Mutations in a nanobody modelled against a STAS/SEC14 domain-containing protein

The target was a STAS/SEC14 domain-containing protein from Cyanophyceae, or possibly one domain of it: MQASTKQLLNAIAQMPQPELEIFIDQVLKLRAQRQAPSLSPAESQLLLKLNQGIPADLQHRFHELVAKRQALTLSEVEHAELIQIGDCIEQLDAERIEHLAALAKLRQRSLREIMQDLGIQPPACV

The starting nanobody had this sequence: EVQLLESGGGLVQPGGSLRLSCAASGFTFSEYLMYWVRQAPGKGPEWVSTILRRNGKTYYADSVKGRFTISRDNSKNTLYLQMNSLRAEDTAVYYCAKGNGRGYYALSEYRGQGTLVTVSS

Backbone model:
């Protein structure tokens, strides 16, 4: 234990109990911040956008239409809808790459490393 | 088999312009989003720009926004990158890359041999 740490402990030992409890809470928050990577507002916003993913309603409808196409029950109206939903998903994925590249720059990591860190896998070929 | 052939690189002074081309064959070009990546000496690959297959919407890395323009000509199976206001940090081998055909991004194995862009006085 370093001498500066011993000095801090001596000072803390002199604290009234109410102040000590507040100090302990602050130390626990600092420890949690150190164990969780420190996130700037920019990093926090990027992670929020990356965690949103594709809206569940859109993904569900996409899978329904793909299943209908595979079963040969897709109408012309549904075929047009499938194209539009596919284009929307493509746009969301391109935006996701943009956010991943920004995060990679902030963390000084490659795009591939960031995808691995977040558990993002490329979609299977279909 | 998929083939991507980049061209248009060269030596250029800072502030100059170059237009890169990527001739594509072996797949239905119009069904895939396309993008450019670059690799500077001693660094890993860096995403530069993406263009969507149908609506042609474009996306750019912050380092090139306002200076580079991606475009495509589906009738010629060709992808382009117009690079203006070039800087020394743009020096790299530039590769075009093919997406996975559903608009989902992927780390594609399919890229060309690359074309060298050198920005130097």
């Amino acid at each position: 234990m370093q001498a500066s740490t011993k000095q801090l402990l001596n000072a803390i030992a002199q604290m009234p109990q109410p102040e000590l409890e507040i100090f302990i809470d602050q130390v626990l928050k600092l420890r949690a911040q150190r164990q969780a990577p420190s996130l700037s507002p920019a990093e926090s916003q990027l992670l929020l956008k990356l965690n949103q993913g594709i809206p569940a309603d859109l993904q569900h409808r996409f899978h329904e239409l793909v299943a209908k196409r595979q079963a040969l029950t897709l109408s012309e109206v549904e075929h047009a809808e499938l194209i539009q939903i596919g284009d929307c998903i493509e746009q969301l994925d391109a935006e996701r790459i943009e956010h991943l590249a920004a995060l990679a720059k902030l963390r000084q990591r490659s795009l591939r490393e960031i995808m691995q860190d977040l558990g993002i896998q490329p979609p299977a070929c279909v | 088999e998929v083939q991507l052939l980049e061209s248009g690189g060269g030596l250029v002074q800072p502030g100059g312009s170059l237009r890169l081309s990527c001739a594509a064959s072996g797949f239905t070009f119009s069904e895939y989003l396309m993008y450019w990546v670059r690799q500077a000496p001693g660094k890993g690959p860096e995403w530069v720009s993406t263009i969507l297959r149908r609506n042609g919407k474009t996306y750019y890395a912050d380092s090139v926004k306002g200076r580079f323009t991606i475009s495509r000509d589906n009738s010629k199976n060709t992808l382009y990158l117009q690079m203006n206001s070039l800087r020394a940090e743009d020096t790299a081998v530039y590769y075009c890359a093919k997406g996975n055909g559903r608009g989902y991004y992927a780390l594609s194995e399919y890229r060309g041999q690359g074309t060298l862009v050198t920005v130097s006085s």

The site was largely helical. It combined acidic target residues, including Asp87, Glu90, Asp93 and Glu98, with hydrophobic ones such as Phe62, Ile89, Ile97 and Met115. All the structures and binding effects here came from computation, not experiment.

Numbering is sequential along each chain, with no antibody scheme, and residues belong to the nanobody unless labelled as the target's. Each design was made from and compared with the reference, the best design so far, initially the starting sequence.

Lysine in place of Tyr104 probably impaired binding. This CDR3 tyrosine had rested against target Ile89 and Pro123, and the variant could not be placed reliably. A flexible, charged side chain may be a poor substitute for a ring on such nonpolar surface.

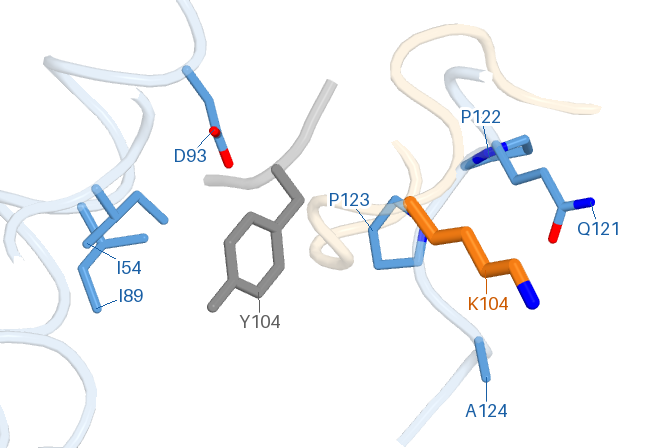
Lysine in place of Tyr104, overlaid on the earlier pose near target Ile89 and Pro123, with the old side chain gray, the new one orange and target residues blue. These views use one predicted model apiece and draw its polar contacts as dashes; the discussion ignores those that don't recur across predictions.

Tyrosine in place of Arg54, isoleucine in place of Tyr59 and phenylalanine in place of Leu107 were assessed together, and the verdict was a large predicted loss. In CDR2, Arg54 had formed a salt bridge with target Asp87, and Tyr59 had covered target Ala94 and Glu95. Leu107, in CDR3, had met target Arg112 and Met115. No dependable pose emerged, and no one mutation could be blamed.

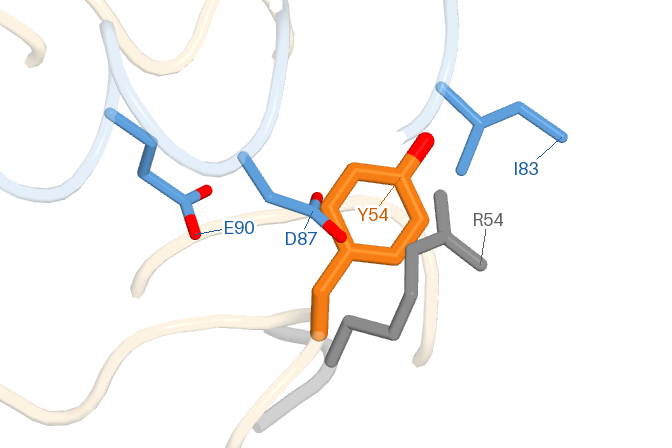
Tyrosine in place of Arg54, overlaid on the earlier pose near target Ile83, Asp87 and Glu90.

With aspartate in place of Tyr59, leucine in place of Arg102 and alanine in place of Tyr105, predicted affinity was roughly maintained. The pose shifted. In CDR3, Leu102 lay against target Phe62, Gly86, Ile89 and Glu90, without arginine's positive charge near target Arg69. Residue 105 traded packing on target Ile97 for a backbone hydrogen bond to target Asp93. Asp59, however, sat near the like charge of target Glu98, so gains and costs may have cancelled.

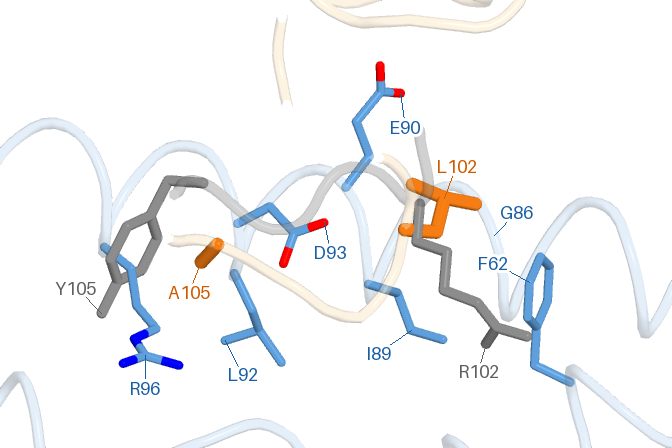
Alanine in place of Tyr105 and leucine in place of Arg102 near target Phe62, Ile89 and Asp93, with the old binder overlaid on the new pose.

Relative to the reference, tyrosine in place of Gly101 left the modelled association about the same. Neither residue made lasting target contact from this CDR3 position, although Tyr105 picked up contacts with target Gln121 and Pro122.

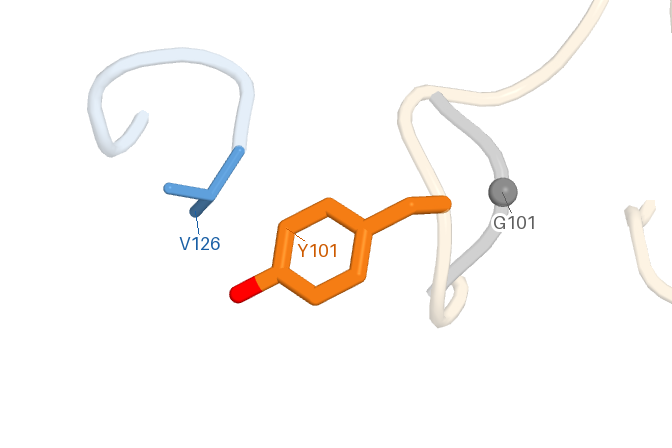
Tyrosine in place of Gly101, with target Val126.

With tyrosine in place of Gly101, glutamate in place of Tyr105 and phenylalanine in place of Ser108, the computed interaction gained strength, and this design became the reference. In a shifted pose, Tyr101 reached target Phe62, Gly86 and Glu90. Residue 105 moved from target Ile97 to Pro123, and Phe108 grazed target Arg112 and Met115, where serine had made no stable contact. Arg53 gained a hydrogen bond to the backbone of target Ile83, and Arg102 no longer sat near target Arg69. Since Tyr101 alone had been neutral, the gain apparently required at least one of the other mutations.

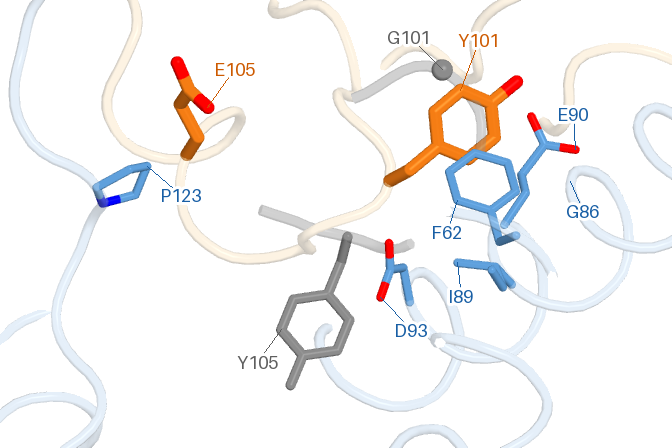
Glutamate in place of Tyr105 and tyrosine in place of Gly101 near target Phe62, Glu90 and Pro123, with the old binder overlaid on the new pose.

Next came methionine in place of Leu107, and predicted binding worsened. Leucine had by now been touching target Ile97 and Leu111, whereas methionine kept only the latter. The branched side chain may have fitted this hydrophobic patch better.

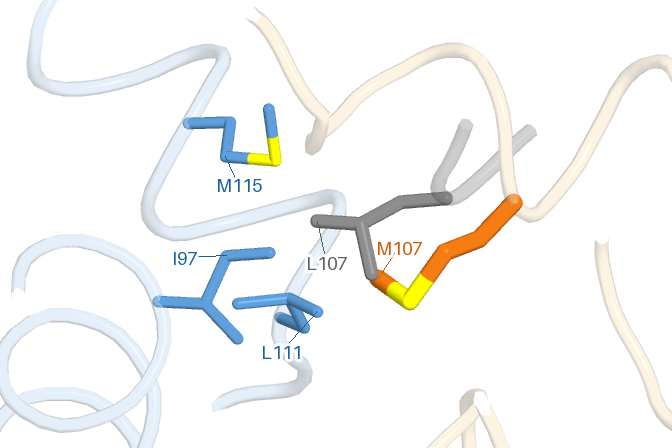
Methionine in place of Leu107, with target Ile97, Leu111 and Met115.

Arginine in place of Leu33, tryptophan in place of Asn100 and arginine in place of Phe108 probably impaired binding severely. Leu33, in CDR1, had held target Glu90 through packing and a backbone hydrogen bond. In CDR3, Asn100 had only brushed target Pro123, and Phe108 was similarly peripheral. Without a trustworthy pose, the cause remained unresolved.

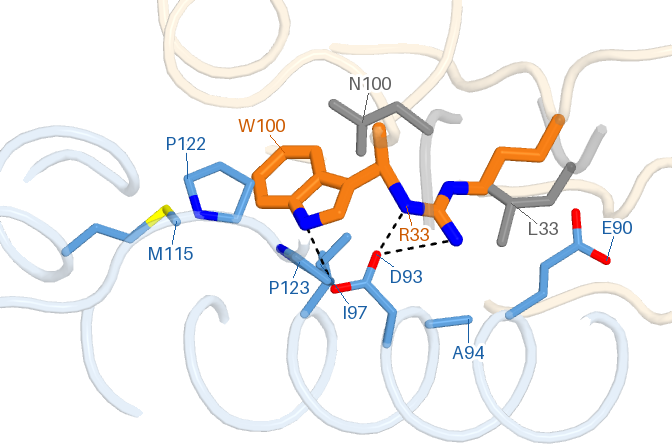
Arginine in place of Leu33 and tryptophan in place of Asn100, with target Glu90, Asp93 and Pro123.

For alanine in place of Leu33, the verdict was a predicted gain, and the mutation was carried forward. Alanine kept both the packing and the backbone hydrogen bond with target Glu90. Leucine's bulk thus seemed unnecessary, though the unchanged contacts did not explain the improvement.

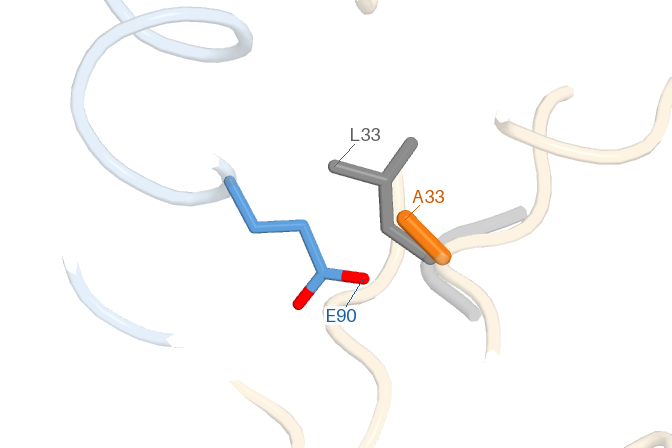
Alanine in place of Leu33, with target Glu90.

With glycine in place of Arg102, predicted affinity increased, giving a new reference. The backbone hydrogen bond to target Asp93 survived, and Tyr101 gained packing against target Ile89 and Glu90. Gly103 lost its own backbone bond to target Asp93, and framework Lys65 its salt bridge to target Glu98. Removing the side chain perhaps let the neighbouring ring settle more closely.

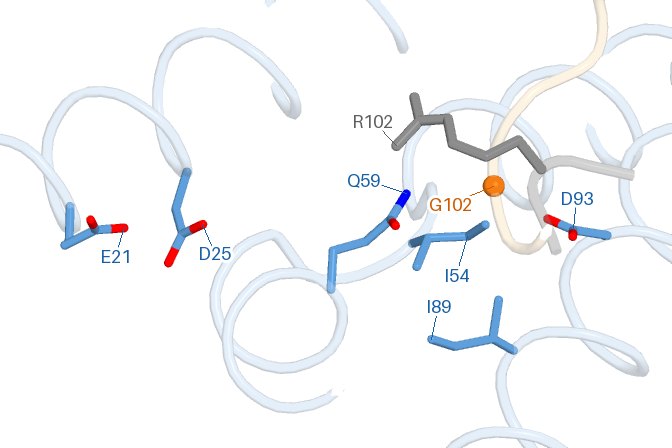
Glycine in place of Arg102, with target Ile54, Ile89 and Asp93.

Relative to that reference, asparagine in place of Leu52, lysine in place of Gly102 and tyrosine in place of Phe108 greatly weakened the modelled association. Leu52, in CDR2, had leaned on target Glu90 and Gln91, Gly102 had bonded to target Asp93, and Phe108 had settled against target Leu111 and Met115. The variant's placement was too uncertain to show which contacts had suffered.

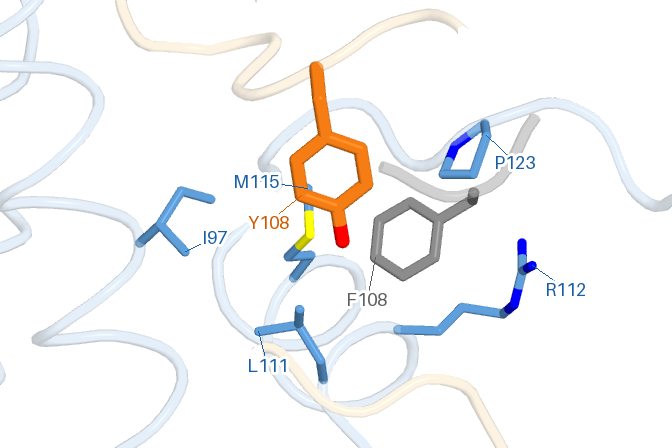
Tyrosine in place of Phe108, overlaid on the earlier pose near target Leu111, Arg112 and Met115.

With lysine in place of Tyr59, the computed interaction lost strength. Lysine kept contact with target Ala94 and formed a salt bridge to target Glu98, but left target Glu95. Leu52, Arg53 and Arg54 all lost contacts too, including the Arg53 bridge to target Glu90. The new charge pair apparently could not compensate for a looser CDR2.

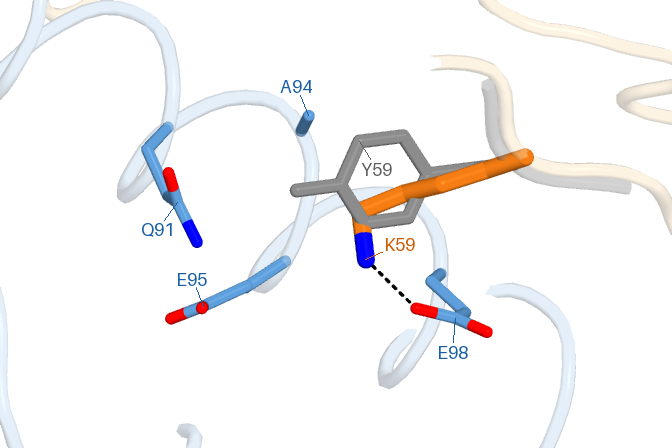
Lysine in place of Tyr59, with target Ala94, Glu95 and Glu98.

The next mutation was proline in place of Tyr101, and predicted binding held about level. Proline retained target Phe62 and Ile89 while giving up target Gly86 and Glu90, and Lys65 regained its bridge to target Glu98. Covering the hydrophobic residues may have mattered more than having an aromatic ring. The reference kept tyrosine.

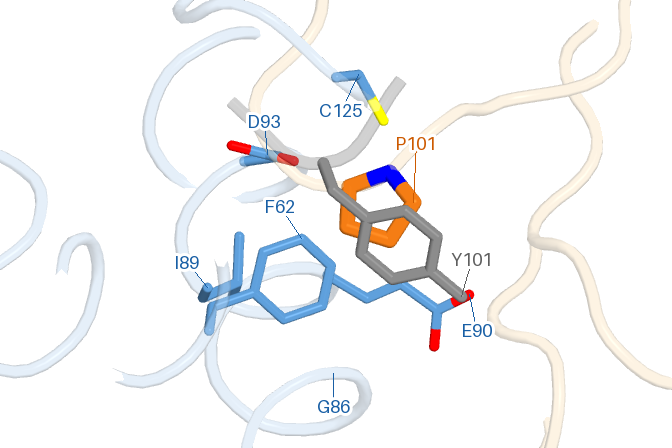
Proline in place of Tyr101, with target Phe62, Gly86, Ile89 and Glu90.

Aspartate in place of Gly102 probably made binding much weaker. The backbone hydrogen bond to target Asp93 gave way to a glancing contact, and Tyr101 lost target Ile89. Repulsion between the carboxylates plausibly disturbed the loop.

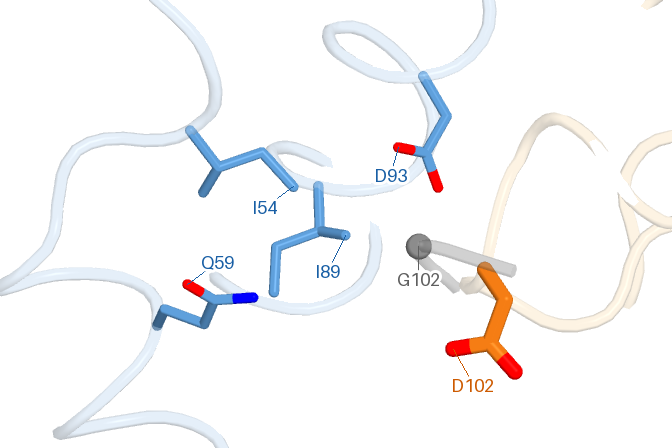
Aspartate in place of Gly102, with target Ile89 and Asp93.

Tyrosine in place of Arg53 returned a large predicted loss. This CDR2 arginine had formed salt bridges with target Asp87 and Glu90, hydrogen-bonded to the backbone of target Ile83 and lain over target Gly86. Tyrosine kept only packing against target Glu90, presumably because a neutral ring could not replace the guanidinium's charge and hydrogen bonding.

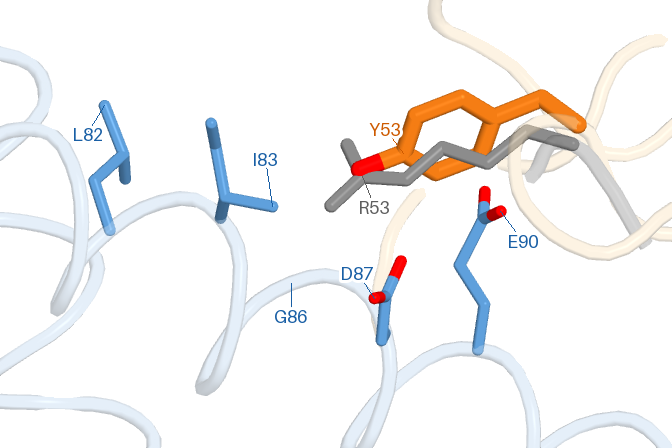
Tyrosine in place of Arg53, with target Ile83, Gly86, Asp87 and Glu90.

With asparagine in place of Leu52 as the sole mutation, predicted affinity decreased. Asparagine touched target Glu90 but no longer target Gln91, and Ala33, Arg53 and Tyr101 each lost an interaction with that glutamate. Leucine's nonpolar bulk may have helped seat the loops around it.

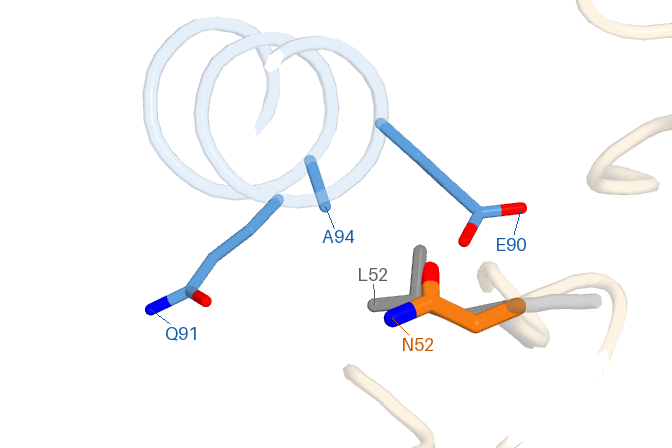
Asparagine in place of Leu52, with target Glu90, Gln91 and Ala94.

With aspartate in place of Leu52, the modelled interaction lost much strength against the reference. Leucine's packing was replaced by a negative charge close to target Glu90. Repulsion would explain why aspartate fared worse than the similarly sized asparagine.

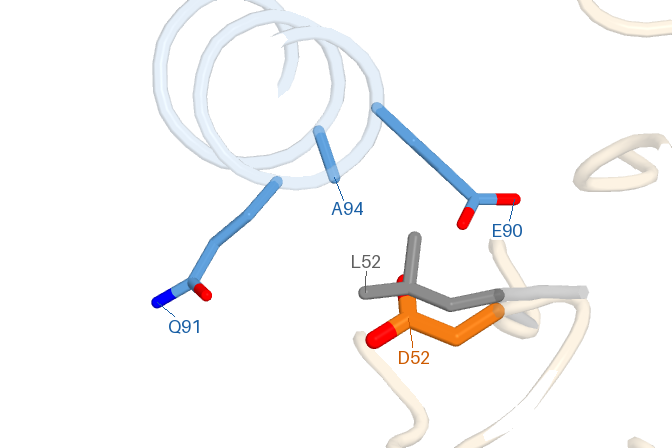
Aspartate in place of Leu52, with target Glu90, Gln91 and Ala94.

Leucine in place of Tyr101, phenylalanine in place of Gly102 and phenylalanine in place of Leu107 came together, and predicted binding worsened sharply. Leu101 lost target Ile89. Phe102 met target Ile54, Ile89 and Pro123 but lacked the backbone bond to target Asp93, which Gly103 now made. Phe107 added target Leu111 as Phe108 lost it. These exchanges did not clearly account for so large a loss.

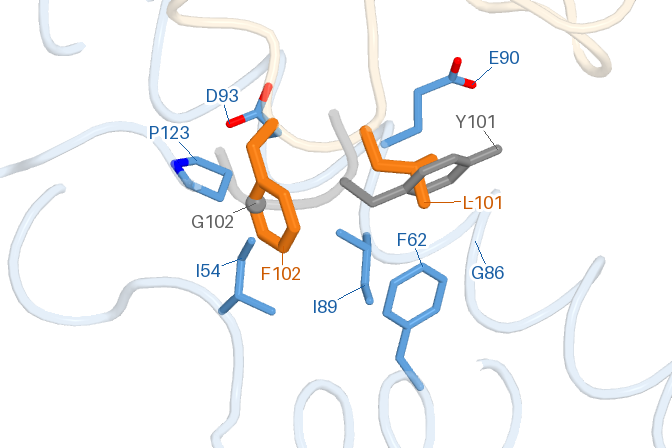
Leucine in place of Tyr101 and phenylalanine in place of Gly102, with target Ile54, Phe62, Ile89 and Asp93.

The best design overall carried Ala33, Tyr101, Gly102, Glu105 and Phe108: EVQLLESGGGLVQPGGSLRLSCAASGFTFSEYAMYWVRQAPGKGPEWVSTILRRNGKTYYADSVKGRFTISRDNSKNTLYLQMNSLRAEDTAVYYCAKGNYGGYEALFEYRGQGTLVTVSS

It was predicted to bind far better than the start, with moderate confidence in the modelled interface.

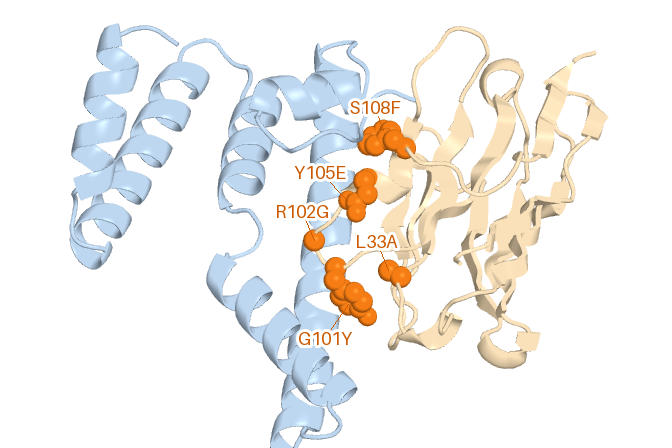
The final complex, with the target pale blue, the nanobody pale orange and side chains that differ from the start as orange spheres.

The predictions favored a binder built around target Asp87 and Glu90. That meant arginine at 53 to pair with both, leucine at 52 to pack alongside, and a small alanine at 33. Arg54 also paired with target Asp87, Glu31 paired with target Arg69, and framework Trp47 covered target Ile97, Glu98 and Ala101, though none of these was tested alone. At 59, tyrosine was preferred to lysine despite the salt bridge lysine offered.

In CDR3, the predictions favored tyrosine or proline at 101 over target Phe62 and Ile89, and glycine at 102 with its backbone bonded to target Asp93. They also favored Tyr104 and Leu107, both of which ended up against target Ile97. Glu105 and Phe108 were supported only as part of a combination. The mutations to avoid were above all aspartate at 52 or 102, beside the target's carboxylates, and tyrosine at 53, followed by asparagine at 52, lysine at 59 or 104, and methionine at 107.